User: The target is a nucleotidyltransferase from an FCB group bacterium, possibly just one domain of it.

Target sequence: MNHGLTSHNLEVIGGILGTLAPKITQVDLFGSRSTGNYRPNSDVDILLHGNLNQEEIDRLWTLFHESNLPLSVDITSYELTHYAPLKAHMDRVRKTLFTQQELLDFQAETSSDSDFDTFVKKTAKRVQGEDK

Starting nanobody: QVQLQESGGGLVQAGGSLRLSCAASGNIFRLNPMGWYRQAPGKEREFVAAIRRYRPPRYADSVKGRFTISRDNAKNTVYLQMNSLKPEDTAVYYCASIRYDYWGQGTQVTVSS

Predicted complex (target, then binder):
Amino acid sequence: MNHGLTSHNLEVIGGILGTLAPKITQVDLFGSRSTGNYRPNSDVDILLHGNLNQEEIDRLWTLFHESNLPLSVDITSYELTHYAPLKAHMDRVRKTLFTQQELLDFQAETSSDSDFDTFVKKTAKRVQGEDK
Amino acid sequence: QVQLQESGGGLVQAGGSLRLSCAASGNIFRLNPMGWYRQAPGKEREFVAAIRRYRPPRYADSVKGRFTISRDNAKNTVYLQMNSLKPEDTAVYYCASIRYDYWGQGTQVTVSS
Repeated sequence: MNHGLTSHNLEVIGGILGTLAPKITQVDLFGSRSTGNYRPNSDVDILLHGNLNQEEIDRLWTLFHESNLPLSVDITSYELTHYAPLKAHMDRVRKTLFTQQELLDFQAETSSDSDFDTFVKKTAKRVQGEDK
Repeated sequence: QVQLQESGGGLVQAGGSLRLSCAASGNIFRLNPMGWYRQAPGKEREFVAAIRRYRPPRYADSVKGRFTISRDNAKNTVYLQMNSLKPEDTAVYYCASIRYDYWGQGTQVTVSS
């Protein structure tokens, strides 16, 4: 997909969305960046799949607003979208930006060094099949 | 599905060096933290080193300054460069995809005095 986003753009976007990684099952683009008809300063139109409530969507808006990303990010929930013409448009043009697995990897990437050290040490003591 | 295969173990004299390799199948490696763990006979498995994609590597205190973990994303491979080896480094070394709990079968490292 030619979406015109740099690696740094993707790192910021993935890191913010990763804060809700277990609840987000897929991230799509659905605007001009999904169709290839974008300009360098075009908005990033993000479509989230998953069991998200409006409060969680509002928090993501806040996190993007507070970020240093030089692009405007528009966040829409697929499951909370009930206006049929918009949903039909999304289905026609949406292209996957991140899988759930990629978001979970971003979540691990953004962990503090202290939390990461705890996680890796805990993994050493895990008997296969014991956790979860 | 991810499969992990370690190589590069062997017998080495104290003060020597070895380089372990871990080849991963599948594309999960690109963003997933990878790590090395070891288990000596009669001891619990312990953390050695871990590497994330964009953050500096992390090490157990017992290996800091002697071991270096690195990754080659194009080859889907993780390395452990082991310098200044000591007899207490003798163990089976395991490569792991840490988040998904995938483990290799291990490679033996034996450090003689």

Where does the nanobody sit?

Advisor: Mainly on the target's helical stretch from Gln101 to Ala124. Acidic Glu102, Asp105, Glu109, Asp113 and Asp117 lie beside a hydrophobic patch around Phe116, Phe119 and Val120. All three binder CDR loops take part, along with some framework. Numbering is sequential along each chain, with no antibody scheme. The structures and binding effects here, however plausible, are computed rather than measured. Each trial mutates the best design so far, called the template.

User: Binder Arg55 and Arg58 both form salt bridges with target Asp113, and Arg58 also reaches Asp117 and Phe116. With R55Y and R58S, would the binder lose grip?

Advisor: Yes, its predicted grip loosens, and the model cannot place it reliably. Removing two positive charges opposite these aspartates is the likely cause.

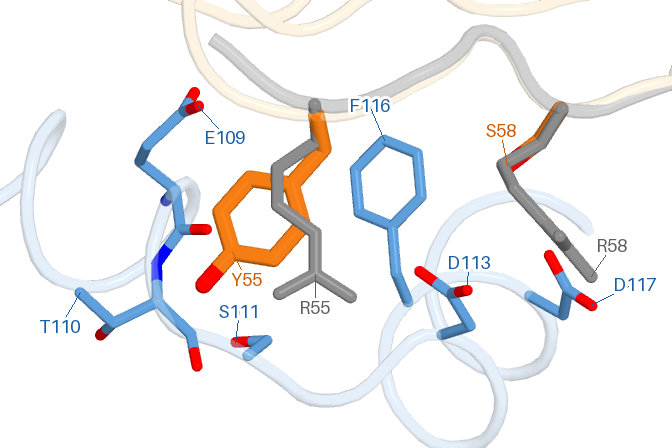
R55Y and R58S, laid onto the earlier pose near target Asp113, Phe116 and Asp117, with old side chains gray, new ones orange and target residues blue. Dashes in these pictures mark polar contacts in a single prediction; some don't hold up in repeat predictions, and the text doesn't count them.

User: Binder Asn32 grazes target Asp105, while Ile98 rests on target Phe119, Val120 and Thr123. Is binding preserved, improved or reduced by N32H with I98R?

Advisor: Reduced, in the prediction, and no dependable pose emerges. Arginine probably suits that hydrophobic patch poorly, though this trial cannot separate the mutations.

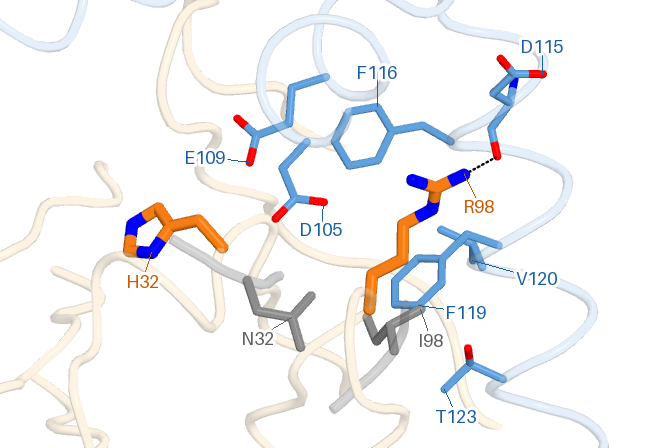
N32H and I98R, with target Asp105, Phe119, Val120 and Thr123.

User: In CDR1, Ile28 has no steady contact and Leu31 leans on target Glu102. Would I28F with L31M be preferred over the template?

Advisor: Yes, it is predicted to bind better and becomes the template. Met31 lies against target Phe106, Phe28 makes no lasting contact, and binder Arg30 loses its salt bridge to target Glu102. Flexible methionine finding an aromatic partner may explain the gain.

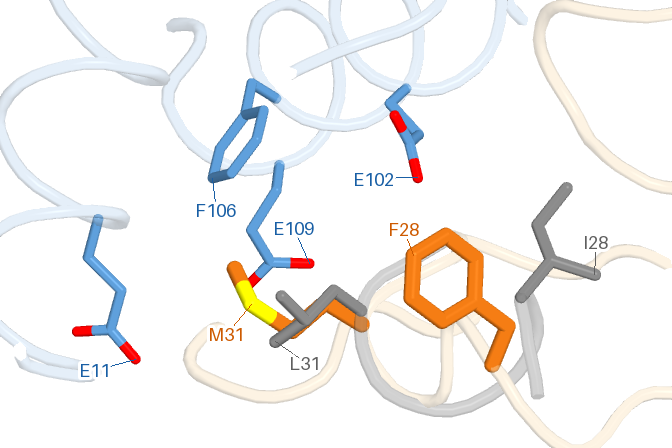
L31M and I28F, with the old binder laid onto the new pose near target Glu102 and Phe106.

User: Binder Arg52 pairs with target Asp113, hydrogen bonds to the backbone of Ala108 and Ser111, and touches Glu109 and Phe116. Binder Phe28 sits free. Do F28A and R52Y make it bind better?

Advisor: No, predicted binding is far worse, with no trustworthy pose. R52Y is the likelier culprit, since tyrosine cannot supply arginine's charge or its several hydrogen bond donors.

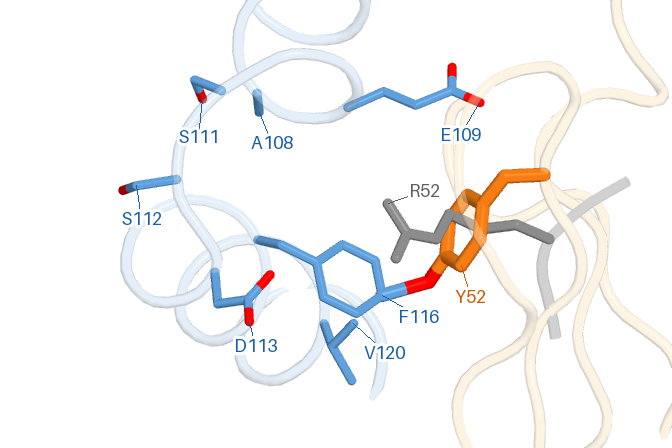
R52Y, with target Ala108, Glu109, Ser111, Asp113 and Phe116.

User: Binder Met31 touches target Phe106. Binder Arg99 lies along target Leu104, Ala108 and Phe119 and hydrogen bonds to Gln107. Would ordering M31L with R99Y give me a better binder?

Advisor: No, a worse one is expected, and its placement is uncertain. Reverting the methionine could matter, as could losing arginine's combination of a long nonpolar stem and a polar tip.

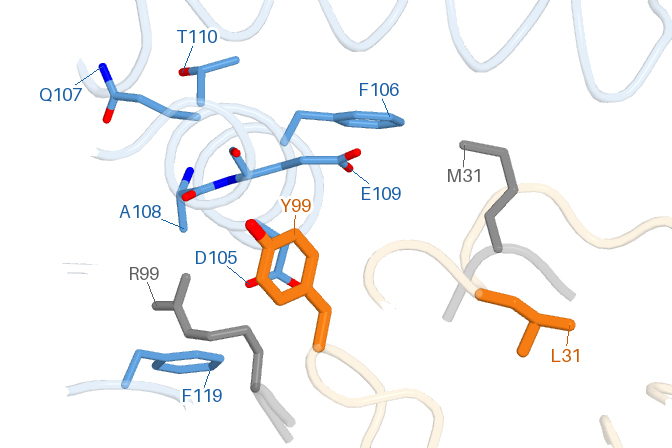
R99Y and M31L, with target Phe106, Gln107, Ala108 and Phe119.

User: Binder Asn32 rests on target Asp105, and the backbone of binder Arg53 hydrogen bonds to target Glu109. Would N32H with R53H loosen the grip?

Advisor: No, the modelled grip stays about the same, so the template stands. His32 adds a hydrogen bond to Asp105 and His53 keeps the backbone bond, while binder Arg45 loses its bond to target Ala124. This tolerance suggests I98R caused the earlier loss alongside N32H.

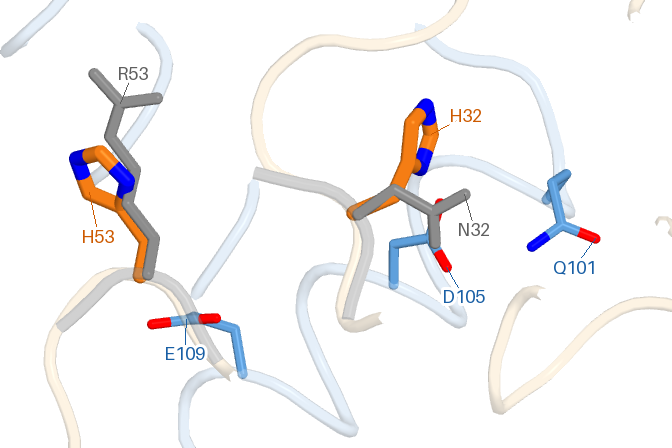
N32H and R53H, with target Asp105 and Glu109.

User: Binder Tyr54 touches target Glu109 and bonds to it through its backbone. Binder Tyr100 leans on target Gln101. Do Y54K and Y100S preserve, improve or reduce binding?

Advisor: They greatly improve predicted binding, and both carry forward. Lys54 keeps the backbone bond. Ser100 touches target Gln101 and Glu102 and hydrogen bonds to Asp105 through both backbone and side chain. CDR1 also gains contacts with target Leu10, Asp105 and Phe106. The small serine may let the loops settle closer, while lysine may suit the acidic surroundings.

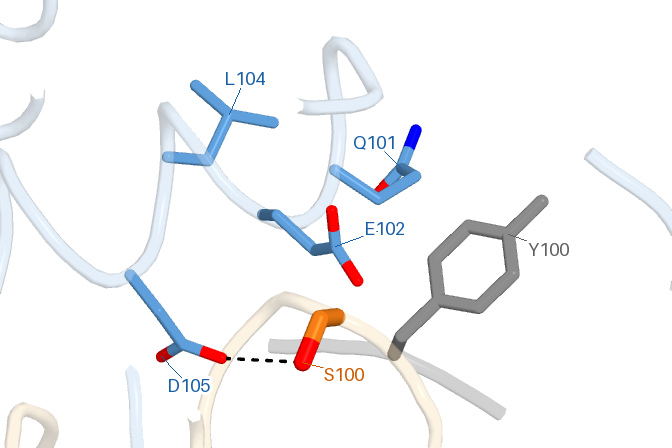
Y100S, with target Gln101, Glu102 and Asp105.

User: Binder Phe28 now touches target Glu102 and Asp105, Pro33 covers target Asp105, Ala108, Glu109 and Phe116, and Ser100 bonds to Asp105. Would F28I, P33A and S100N together be preferred?

Advisor: No, the template is predicted to bind far better. Ile28 has no steady partner, Ala33 keeps only Phe116, and Asn100 merely brushes the target, without serine's hydrogen bonds. All three lose contacts, so the blame may be shared.

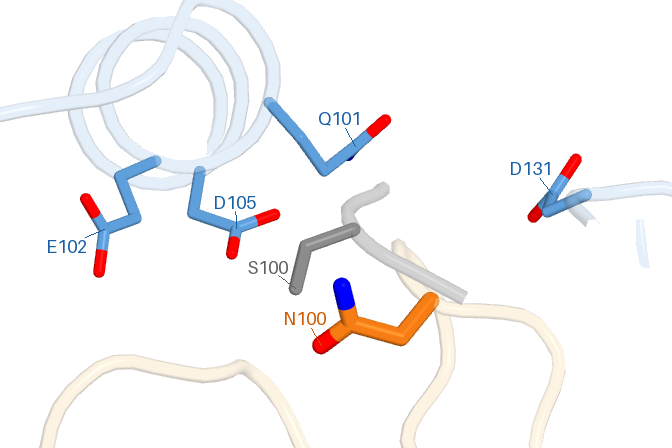
S100N, with target Gln101, Glu102, Asp105 and Asp131.

User: Binder Arg53 now has a salt bridge to target Glu11 besides its Glu109 contacts. Binder Ser97 skims target Asp105 and Thr123. Do R53H and S97Y raise binding?

Advisor: No, computed binding stays about the same, and neither is kept. Tyr97 remains marginal. His53 keeps the backbone bond but loses Glu11, which binder Arg30 picks up, perhaps compensating.

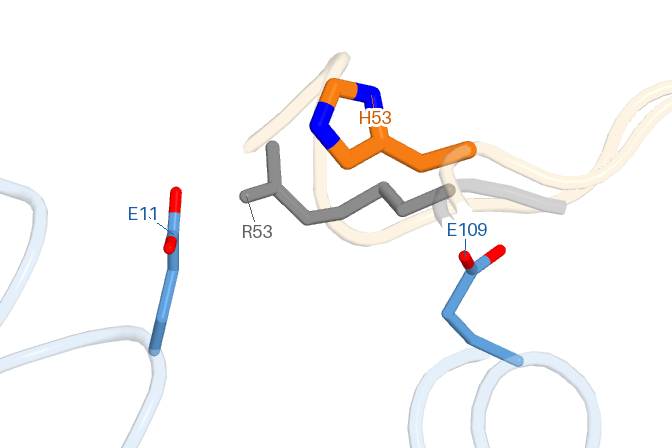
R53H, with target Glu11 and Glu109.

User: In this template, binder Met31 touches target Leu10, Glu11 and Phe106. Binder Arg99 bonds to target Asp105 and Gln107 and lies along Leu104, Ala108 and Phe119. Would ordering M31L with R99Y get me a better binder here?

Advisor: No, a far worse one by prediction. Leu31 has no lasting contact, and binder Asn32 lets go of target Phe106. Tyr99 keeps the hydrophobic contacts but neither hydrogen bond. Covering that patch is apparently not enough, though either mutation could drive the loss.

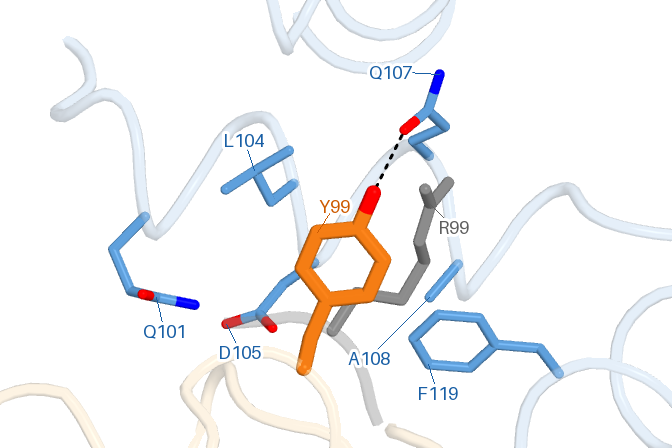
R99Y, with target Leu104, Asp105, Gln107, Ala108 and Phe119.

User: Binder Arg99 and Ser100 both bond to target Asp105, and Arg99 also to Gln107. With R99Y and S100Y, would the binder lose grip?

Advisor: Yes, its predicted grip loosens sharply, and no reliable pose is found. Adjacent bulky rings probably disrupt these hydrogen bonds, consistent with the gain when Tyr100 was replaced.

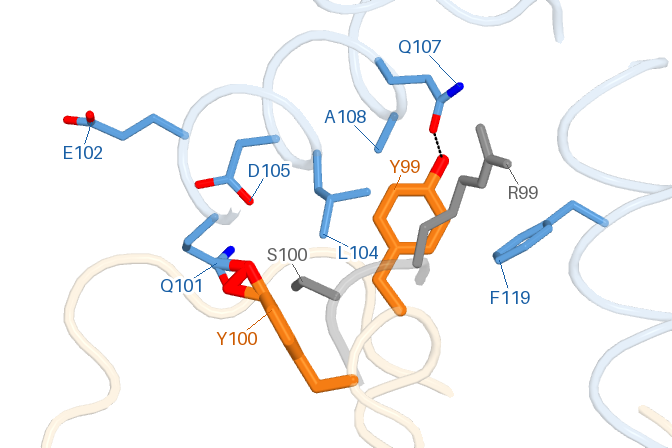
R99Y and S100Y, with target Gln101, Leu104, Asp105 and Gln107.

User: Binder Asn32 touches target Asp105 and bonds to the Phe106 backbone. Binder Arg53 engages target Glu11 and Glu109, and binder Asp101 has a salt bridge to target Arg126. Is binding preserved, improved or reduced by N32K, R53K and D101Q?

Advisor: Much improved in the prediction, making this the template. Lys32 forms a salt bridge with Asp105, and Lys53 keeps the Glu11 bridge and Glu109 backbone bond. Binder Gln101 gives up the Arg126 bridge but still touches that residue and hydrogen bonds to target Thr123. Binder Phe28 settles onto target Leu10, Phe98 and Phe106. A more positive binder plausibly suits this acidic site, but no mutation can be credited alone.

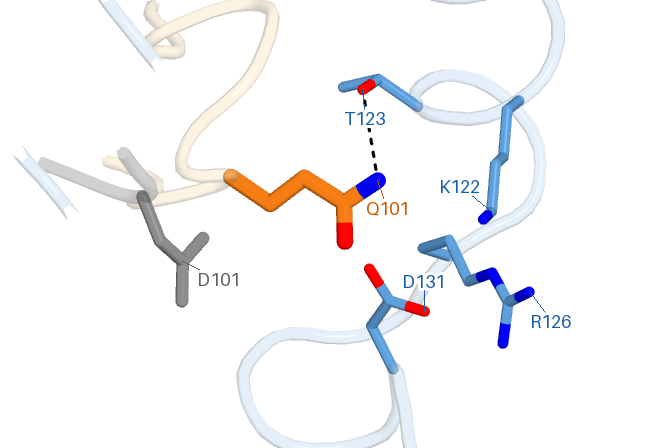
D101Q, with target Thr123 and Arg126.

User: Binder Lys32 pairs with target Asp105, Arg99 bonds to target Gln107, and binder Gln101 engages target Thr123 and Arg126. Would K32L, R99Y and Q101G be preferred over the template?

Advisor: No, the template's computed binding is far better. Leu32 touches target Asp105 and Phe106 without a salt bridge, and Gly101 has no steady contact. Tyr99 keeps the hydrophobic contacts and makes backbone bonds to Asp105 and Arg126, but loses Gln107. Stripping out side-chain polar interactions probably outweighs those gains.

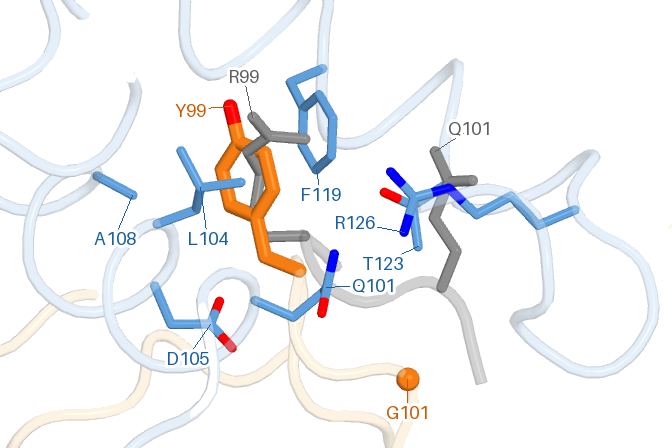
R99Y and Q101G, with target Leu104, Asp105, Phe119, Thr123 and Arg126.

User: Binder Pro33 covers target Asp105, Ala108, Glu109 and Phe116. Binder Ile98 rests on target Phe116, Phe119 and Val120, and Ser100 bonds to Asp105. Do P33G, I98V and S100D make it bind better?

Advisor: No, it is predicted to bind far worse. Gly33 makes no lasting contact, the shorter Val98 loses Phe119, and Asp100 trades Asp105 for a backbone bond to target Arg126. Binder Phe28 also leaves its hydrophobic partners. Reduced packing and repulsion between the aspartates may both contribute.

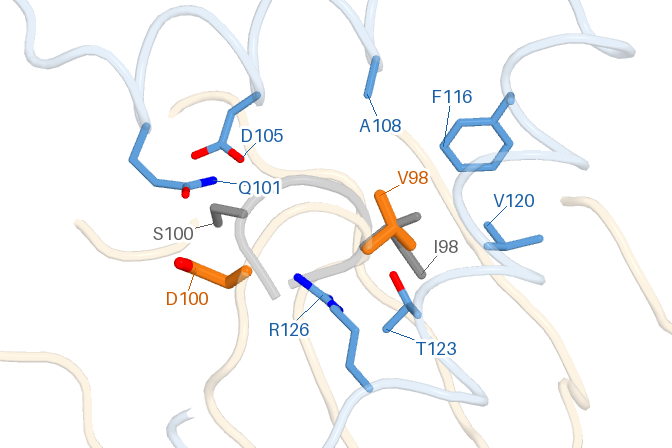
I98V and S100D, with target Asp105, Phe116, Val120 and Arg126.

User: Binder Arg52 and Arg55 both pair with target Asp113, and Arg52 also bonds to the backbone of target Ala108 and Ser111. Would ordering R52S with R55K give me a better binder?

Advisor: No, a far worse one is expected, with no settled pose. Lysine retains the charge at 55, so suspicion falls on serine, which is short and uncharged. That fits the loss seen with R52Y.

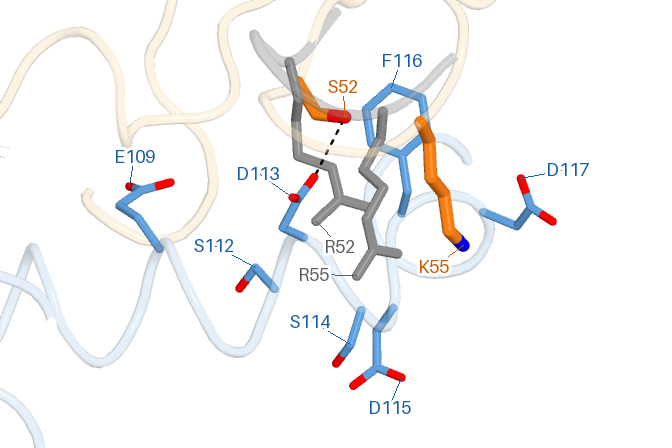
R52S and R55K, with target Glu109, Asp113 and Phe116.

User: Which design is best overall?

Advisor: The one carrying I28F, L31M, N32K, R53K, Y54K, Y100S and D101Q. It is predicted to bind far better than the start, with a confidently modelled interface.

Final sequence: QVQLQESGGGLVQAGGSLRLSCAASGNFFRMKPMGWYRQAPGKEREFVAAIRKKRPPRYADSVKGRFTISRDNAKNTVYLQMNSLKPEDTAVYYCASIRSQYWGQGTQVTVSS

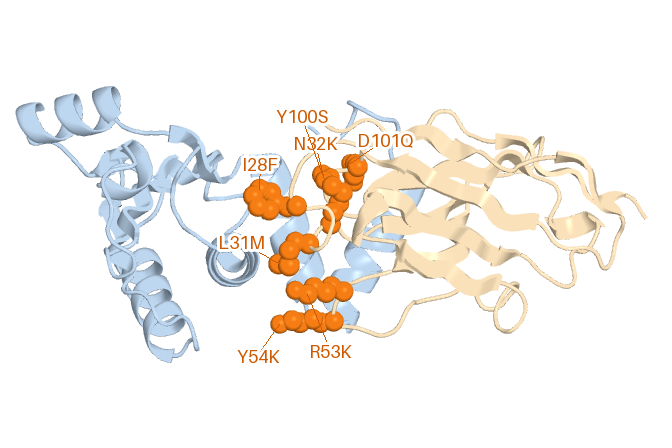
The whole final complex, with the target pale blue, the binder pale orange and side chains that differ from the start as orange spheres.

User: What does this target want from a binder?

Advisor: The predictions favor positive side chains facing its acids: binder Arg52 and Arg55 at target Asp113, Arg58 at Asp117, Lys32 at Asp105, and Arg30 and Lys53 at Glu11. Position 53 also tolerates histidine.

They favor close nonpolar packing too: binder Phe28 and Met31 around target Phe106, Pro33 on Ala108 and Phe116, and Ile98 on Phe116, Phe119 and Val120, flanked by framework Tyr37 and Phe47. In CDR3, they favor Arg99 reaching target Gln107, a small serine at 100 bonding to Asp105, and glutamine at 101 beside Thr123.

They disfavor replacing Arg52, removing the charges at 55 and 58, shrinking Pro33, charging or shortening Ile98, placing tyrosine at 99, and putting larger or acidic residues at 100. Since every trial combines mutations, each single-position preference remains an inference.